The target is a DUF2199 domain-containing protein from Labilithrix.

Target sequence: MAFRCTACDADHEALPDLGMRAPDPYLAVPEDERAARTTFSEDRCTVEDDDGVHYFVRGVLYIPIHGQDEPFGLGVWVSQSRTNYERYERNEDMEPTFGWLVNRIGHYAEDTLLLKTRVHFHGGTSRPTFELEPTAHPLALDQRCGISLARAWEIVHRYLPN

Starting nanobody, numbered sequentially like the target: QVQLVESGGGLAKPGGSLRLSCVATGTDGRIVRAGWYRQAPGKDRELVAEINIFRLTLYADSVKGRFTISRDDAKNAVYLQMSDLKSEDTAVYYCNIRLPEDEDEFVPDSSYWGQGTRVTVSS

Predicted complex (target, then binder):
Amino acid sequence: MAFRCTACDADHEALPDLGMRAPDPYLAVPEDERAARTTFSEDRCTVEDDDGVHYFVRGVLYIPIHGQDEPFGLGVWVSQSRTNYERYERNEDMEPTFGWLVNRIGHYAEDTLLLKTRVHFHGGTSRPTFELEPTAHPLALDQRCGISLARAWEIVHRYLPN
Amino acid sequence: QVQLVESGGGLAKPGGSLRLSCVATGTDGRIVRAGWYRQAPGKDRELVAEINIFRLTLYADSVKGRFTISRDDAKNAVYLQMSDLKSEDTAVYYCNIRLPEDEDEFVPDSSYWGQGTRVTVSS
């Protein structure tokens, strides 16, 4: 069903998937230090600092959209322990783990960094999915309660400027 | 028992510098998030700067480019380097440190506040 977007004055037929390209800790490493301090792929990332090595995985934070069968999928990064990161890297069967959200999502007034997540692994080529701790944070509320289609497009336009 | 020891406040002239320190004692836990907040007379406490376990920072717009937050995990310390001080920076500055209760569970982090250190910027 088409949606008239007031931000870009165009009709939209389908909501695109969004994805954060990298964990914010990776982006904070100066570009000339990244080869020495980081590893980075589509699904995994490590960052070395003075305190040691930090481990991150990419997955999807699904948010229900009112009146739609398909949820809004937001690709984000969360932290993992070394042990769990290595198990994921080896494609082992995994019980859910804990991870901190490591993307600052700019359309939320309250900071999203270090929101707590339960990380669900699905094996094979499926990306992990993330369940936010049920707090009063607006992103956590959105995941539990859903958002409007108009709100979902508002979020998309912050990543895809017209 | 966790205790925060703040230091480095005092009197400064406009354009001057001060370095605030906050040292956590009585814990083996690693600082997950730490910040400096300030409260001027008659005003609400406001965030000044924050740093987390991944060394990502957040600054109030009023202090960007003038203040720098940092951490030293070996000393369990958090610092606020304040430069180009202005009279509107006059306030009591409070350190806040969050430590994990349990790394693998949905439980609140423990939050600790210092007693405050006074900063006065005047001619």

All structures and binding effects here are computed estimates, untested by experiment.

The first trial combines p.Arg33Leu in CDR1 with p.Ile53Val and p.Phe54Leu in CDR2, and the predicted effect on binding is strongly unfavorable. In the starting design, Arg33 hydrogen-bonds to the backbone of target Leu113, and Ile53 rests on target Trp100. Phe54 fills a largely hydrophobic pocket formed by target Pro25, His54, Phe56, Ser79, Trp100, Val102 and Leu114. The variant cannot be placed reliably, so the cause is uncertain.

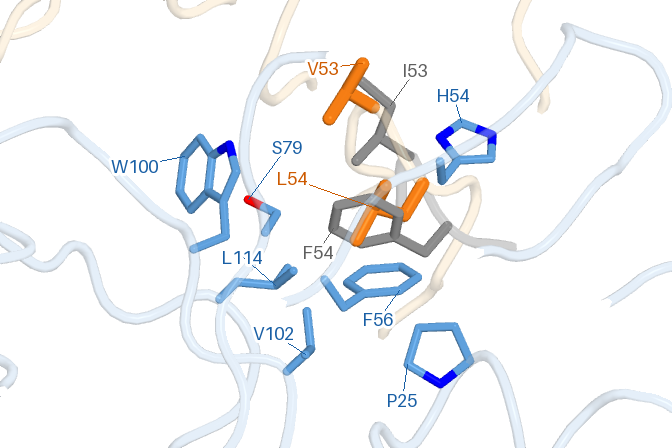
Binder p.Phe54Leu and p.Ile53Val near target Phe56 and Trp100, with old side chains gray, new ones orange and target residues blue. Each close-up shows one of several predicted models, with close polar atoms joined by dashes; a bond that most other predictions lack is treated as absent in the text.

With p.Asn52Leu, p.Arg55Asn and, in CDR3, p.Glu103Leu, the nanobody is predicted to perform on par with the running best, still the starting design. Leu52 touches target Leu113 as well as Leu114, and Leu103 meets target Trp100. Asn55 trades a salt bridge with target Asp51 for a hydrogen bond to Asp49. Gains and losses may cancel, and nothing is kept.

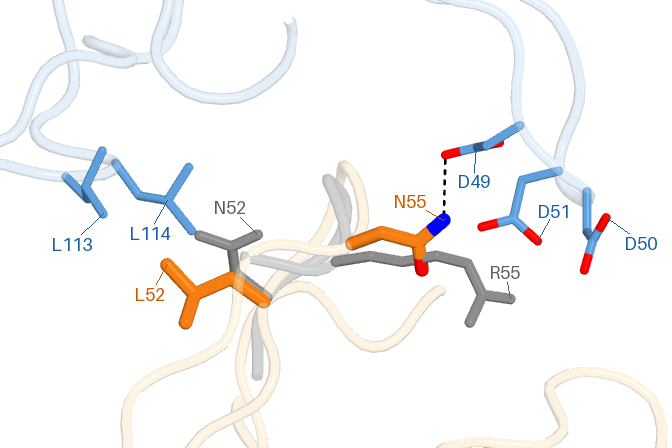
Binder p.Asn52Leu and p.Arg55Asn with target Asp49, Asp51, Leu113 and Leu114.

The p.Ile53Lys, p.Phe54His, p.Thr57Ile variant performs far worse in the model than the running best. No dependable pose emerges. Position 57 had only grazed the target, so a likelier cause is the replacement of two hydrophobic contact residues with polar ones.

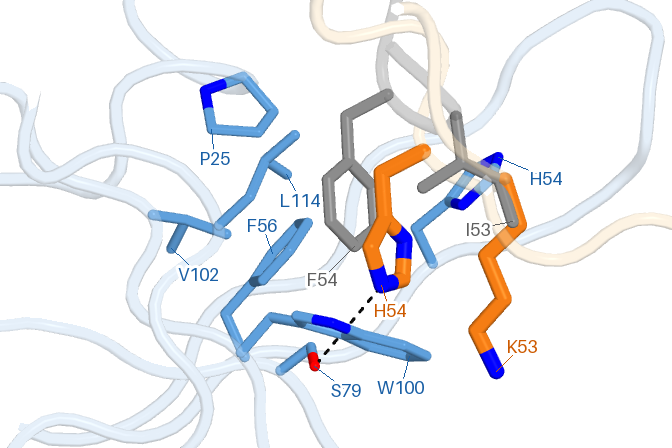
Binder p.Phe54His and p.Ile53Lys with target His54, Phe56 and Trp100.

Following p.Gly29Leu, p.Pro100Thr and p.Glu103Leu, the nanobody is expected to bind more strongly. Positions 29 (CDR1) and 100 (CDR3) make no lasting contact before or after. Position 103, which had brushed target Phe98, now forms a backbone hydrogen bond to target Trp100, while binder Arg30 loses its salt bridge to target Asp51. These contacts explain little, though removing proline may let CDR3 settle differently. All three substitutions enter the running best.

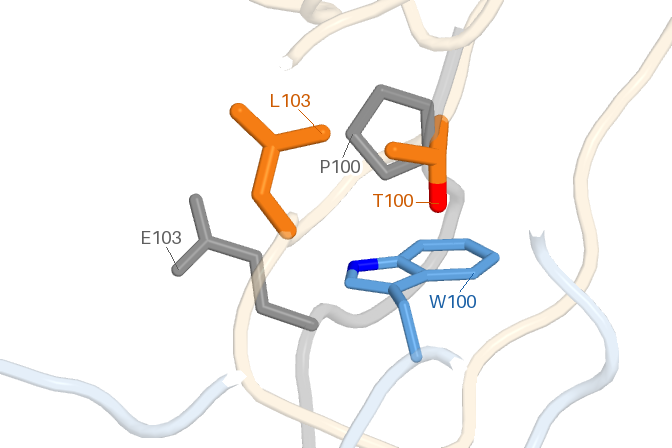
Binder p.Glu103Leu and p.Pro100Thr with target Trp100.

The p.Asn52Trp, p.Leu56Phe, p.Phe106Trp variant loses predicted affinity. Trp52 adds target Leu113, but binder Arg33 loses its hydrogen bond there. Binder Phe56 keeps leucine's partners, target Asp24, Pro25 and Leu113. In CDR3, Phe106 had lain across target Phe98, Lys116, Thr117, Arg118 and Glu133; tryptophan leaves the first two for Leu132 and Pro134. The larger rings may fit less well.

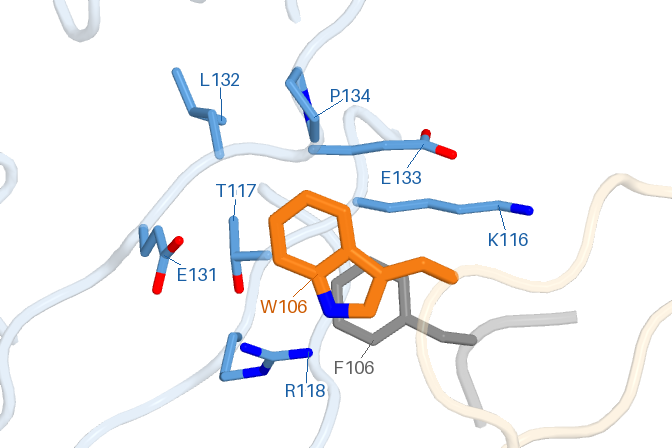
Binder p.Phe106Trp with target Lys116, Arg118, Leu132 and Pro134.

Modeling p.Arg33Ala, p.Phe54Tyr and p.Leu56Phe suggests much poorer binding. Ala33 gives up the hydrogen bond to target Leu113, and binder Phe56 adds target Ala28. Tyr54 loses target Ser79 and Trp100, and binder Ile53 also leaves that tryptophan. The pocket may lack room for a hydroxyl group.

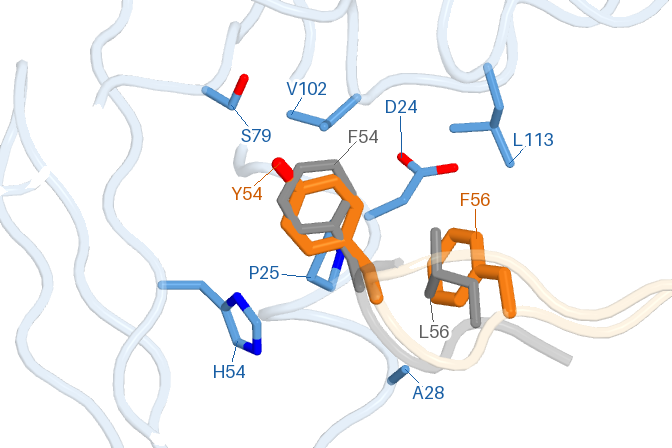
Binder p.Phe54Tyr and p.Leu56Phe with target Pro25, Ala28, His54 and Ser79.

For p.Arg33Ser, p.Leu103Phe and p.Asp104Glu, the computed effect on binding is essentially null, and none is retained. Phe103 preserves the backbone bond to target Trp100, and Glu104 touches target Ser81 as aspartate did. Ser33 loses the bond to target Leu113, which suggests that losing Arg33 was not the main problem in the previous trial.

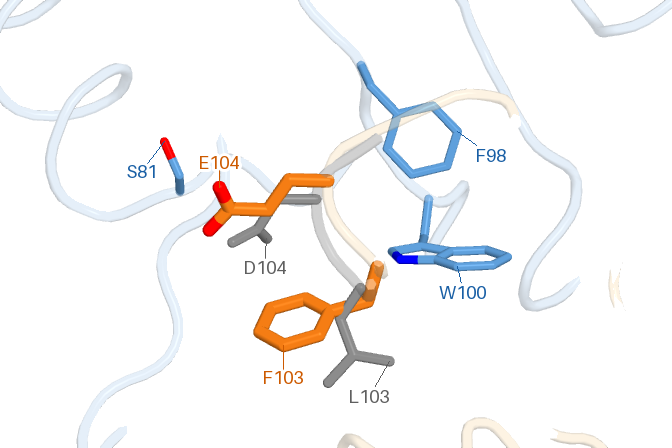
Binder p.Leu103Phe and p.Asp104Glu with target Ser81, Phe98 and Trp100.

The p.Asn52Leu, p.Ile53Leu, p.Val107Gly variant is predicted to perform better than the running best. Leu52 covers target Leu113 and Leu114, while Leu53 keeps target Trp100 and adds Leu114, matching nonpolar side chains to a nonpolar surface. In CDR3, Gly107 retains valine's backbone hydrogen bond to target Lys116 and adds one to Glu133, perhaps because glycine permits a closer approach. Binder Thr100 gains a hydrogen bond to target Lys116, and binder Arg33 and Glu105 form salt bridges with target Asp111 and Arg118, respectively. The three substitutions are carried forward together.

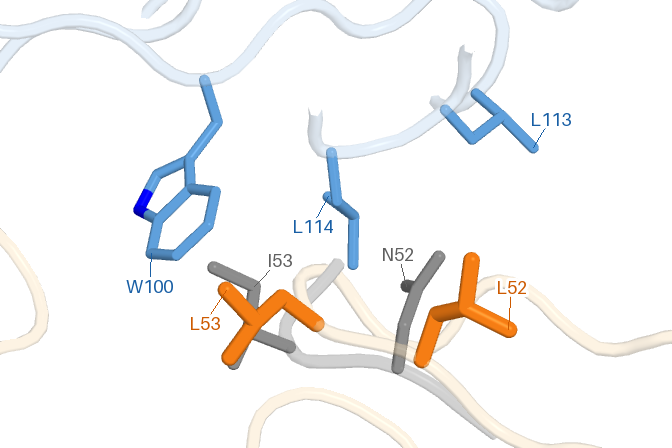
Binder p.Ile53Leu and p.Asn52Leu with target Trp100, Leu113 and Leu114.

With p.Phe54Leu, p.Arg55Thr and p.Gly107Lys, modeled performance falls far below the new running best. Leu54 reaches only target His54 and Phe56, probably underfilling the pocket. Thr55 hydrogen-bonds to target Asp49 and His54 but cannot form arginine's salt bridge. Lys107 loses the bond to target Glu133, and the polar contacts of binder Thr100 and Glu105 disappear.

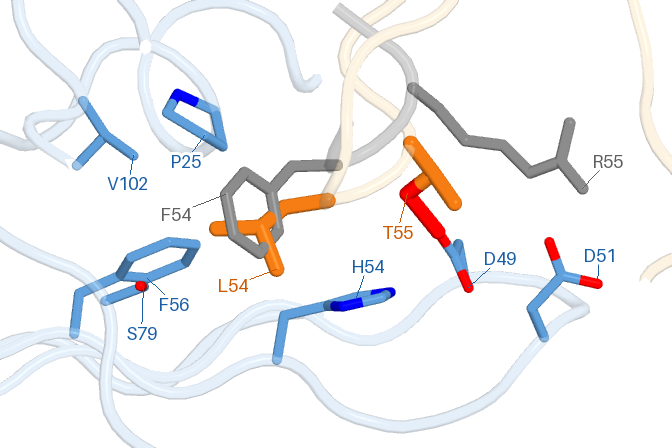
Binder p.Phe54Leu and p.Arg55Thr with target Asp49, Asp51, His54 and Phe56.

Following p.Phe54Val, p.Glu105Asp and p.Phe106Ser, the nanobody is expected to bind much more weakly. The pose shifts, and Val54 keeps only target Pro25 and His54 among its former partners. Asp105 exchanges the salt bridge with target Arg118 for backbone bonds, and Ser106 bonds to the backbone of target Gly99 and Thr117. These new bonds apparently cannot replace two well-packed aromatic rings.

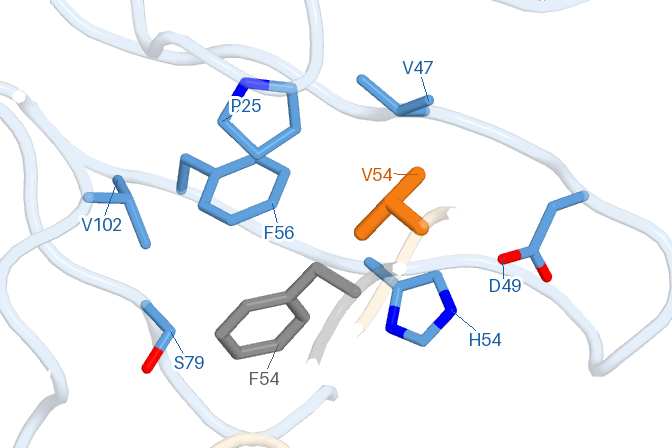
Binder p.Phe54Val with target Pro25, Val47, Asp49 and His54.

The p.Leu52Arg, p.Leu103Glu, p.Gly107Asp variant loses computed affinity. Arg52 pairs with target Asp111, but binder Arg33 loses that partner, and the new positive charge lies near target Arg104, where repulsion is plausible. Glu103 and Asp107 lose the backbone bonds to target Trp100 and Glu133, respectively.

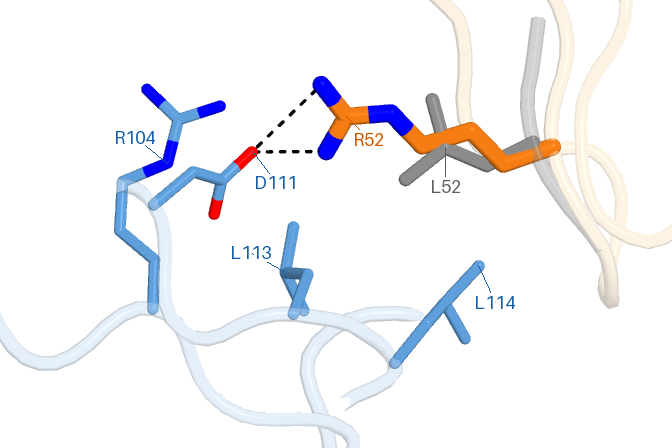
Binder p.Leu52Arg with target Arg104, Asp111, Leu113 and Leu114.

Modeling p.Leu58Lys, p.Glu105Val and p.Phe106Tyr suggests roughly unchanged binding, so the running best stands. Position 58 in CDR2 only skims target Arg104 either way. Val105 forfeits the salt bridge to target Arg118, and Tyr106 covers a smaller patch that still includes target Phe98, Thr117 and Glu133. An aromatic ring here may matter more than the neighboring charge.

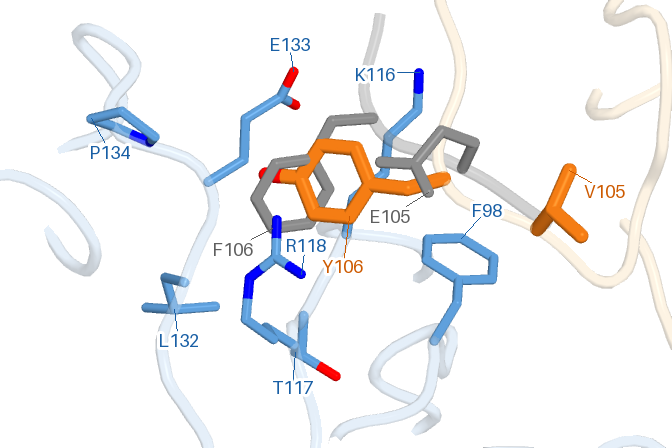
Binder p.Phe106Tyr and p.Glu105Val with target Phe98, Thr117, Arg118 and Glu133.

The predicted effect of p.Leu53Phe, p.Leu103Val and p.Gly107Leu is unfavorable. Phe53 makes only glancing contact with target Trp100 and Leu114, where leucine sat snugly. Val103 keeps its backbone bond, but Leu107 loses the one to target Glu133, and binder Thr100 and Glu105 lose their polar contacts. Both loops may contribute to the decline.

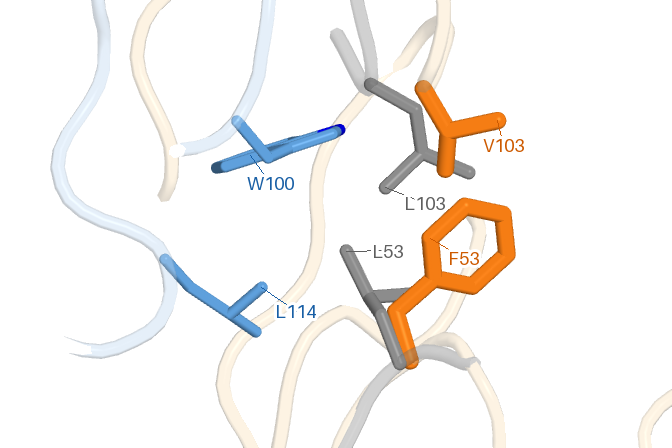
Binder p.Leu53Phe and p.Leu103Val with target Trp100 and Leu114.

The p.Leu53Phe, p.Phe54Leu, p.Asp104Gln variant is predicted to perform worse than the running best. This time Phe53 does lie against target Trp100 and Leu114, and position 104 remains peripheral. Leu54 again reaches only target His54 and Phe56, suggesting that a ring at the adjacent position cannot make up for an underfilled pocket.

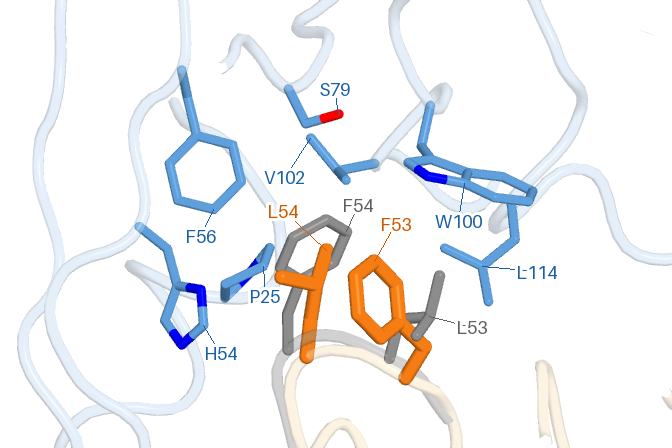
Binder p.Phe54Leu and p.Leu53Phe with target His54, Phe56, Trp100 and Leu114.

With p.Asp104Val, p.Glu105Tyr and p.Gly107Asp, the nanobody performs worse in the model than the running best. Val104 makes little contact. Tyr105 replaces its salt bridge with packing on target Thr117, Arg118, Leu132 and Glu133, plus hydrogen bonds to the target backbone. However, binder Phe106 leaves target Phe98 and Lys116, and Leu103 and Asp107 each lose a backbone bond. The new contacts seem to come at their neighbors' expense.

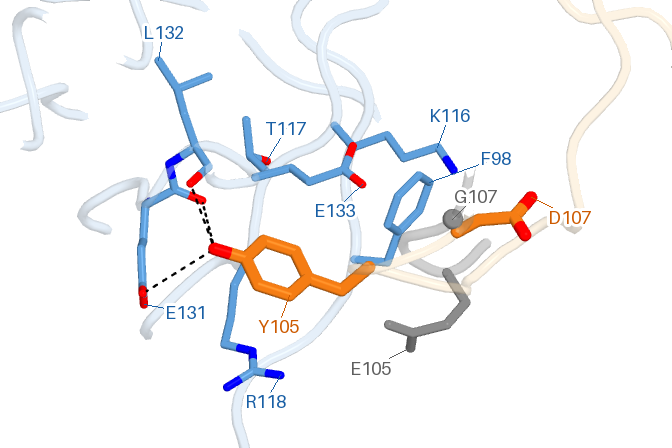
Binder p.Glu105Tyr and p.Gly107Asp with target Lys116, Arg118, Leu132 and Glu133.

Following p.Arg30Lys, p.Leu52Asn and p.Gly107Val, the nanobody is expected to bind about as strongly as before, and the running best stays. Position 30 has no stable contact with either side chain. The two reversions remove contacts with target Leu113 and Glu133, along with the polar bonds gained by binder Arg33, Thr100 and Glu105. These therefore appear dispensable, hinting that Leu53 mattered in the earlier gain, although it is never tested alone.

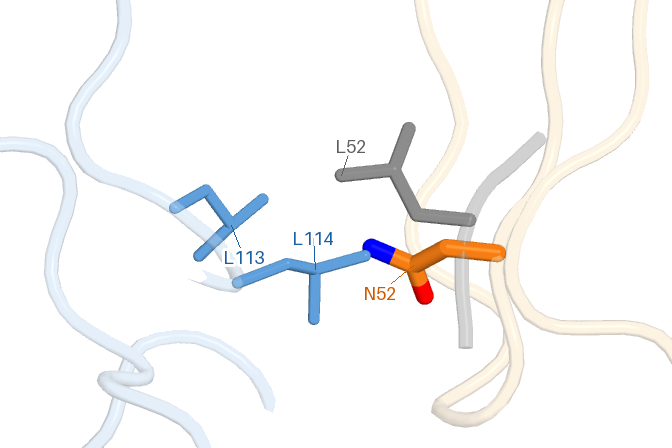
Binder p.Leu52Asn with target Leu113 and Leu114.

The p.Thr100Glu, p.Leu103Asp, p.Glu105Asp variant roughly keeps its predicted affinity and is not adopted. Glu100 trades a hydrogen bond to target Lys116 for packing on target Trp100, and Asp103 loses contact. Asp105 exchanges the salt bridge with target Arg118 for a backbone bond to Lys116. This part of CDR3 seems able to rearrange at little cost.

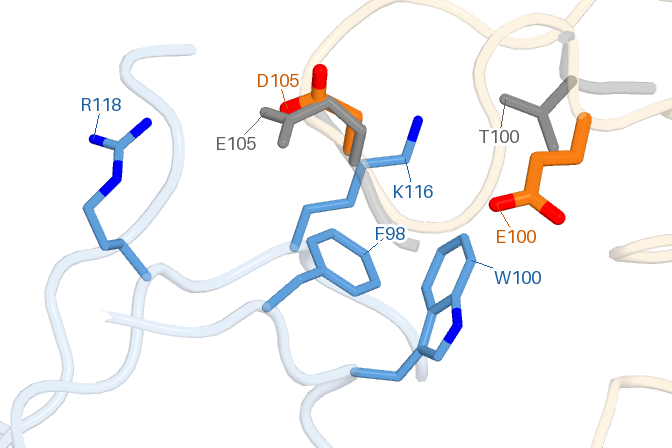
Binder p.Glu105Asp and p.Thr100Glu with target Phe98, Trp100, Lys116 and Arg118.

The best design overall carries p.Gly29Leu, p.Asn52Leu, p.Ile53Leu, p.Pro100Thr, p.Glu103Leu and p.Val107Gly. Its interface is modeled with confidence, and it is predicted to bind far better than the starting nanobody.

Final sequence: QVQLVESGGGLAKPGGSLRLSCVATGTDLRIVRAGWYRQAPGKDRELVAEILLFRLTLYADSVKGRFTISRDDAKNAVYLQMSDLKSEDTAVYYCNIRLTEDLDEFGPDSSYWGQGTRVTVSS

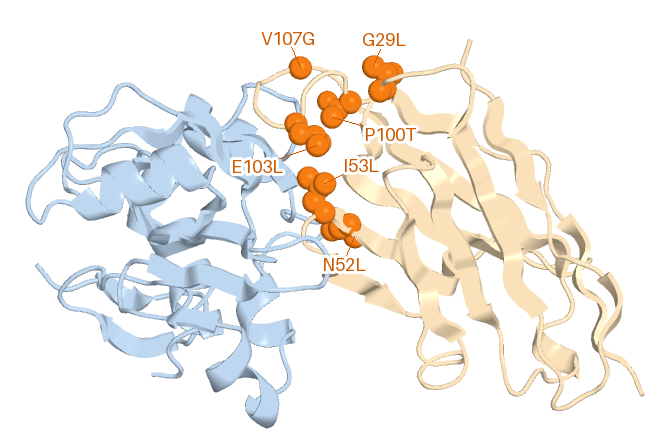
The final complex, with the target pale blue, the binder pale orange and side chains that differ from the start as orange spheres.

The predictions favor, above all, phenylalanine at binder position 54, in the pocket lined by target Pro25, His54, Phe56 and Trp100. Every variant with leucine, valine, histidine or tyrosine there fares worse, though always alongside other substitutions. Around it, they favor Leu53 against target Trp100 and Leu114, with Leu52 and Leu56 near target Leu113. Binder Arg55 complements target Asp49 and Asp51, although asparagine appears tolerable.

In CDR3, the predictions favor phenylalanine at 106, or possibly tyrosine, across target Phe98, Thr117 and Glu133. Glycine or valine at 107 supports a backbone bond to target Lys116, which binder Asp109 also engages through a salt bridge. Binder positions 33, 100 and 103 to 105 appear more permissive. The changes to avoid are those associated with predicted losses: replacing Phe54, placing arginine or tryptophan at 52, lysine or phenylalanine at 53, phenylalanine at 56, serine or tryptophan at 106, or a charged or larger side chain at 107.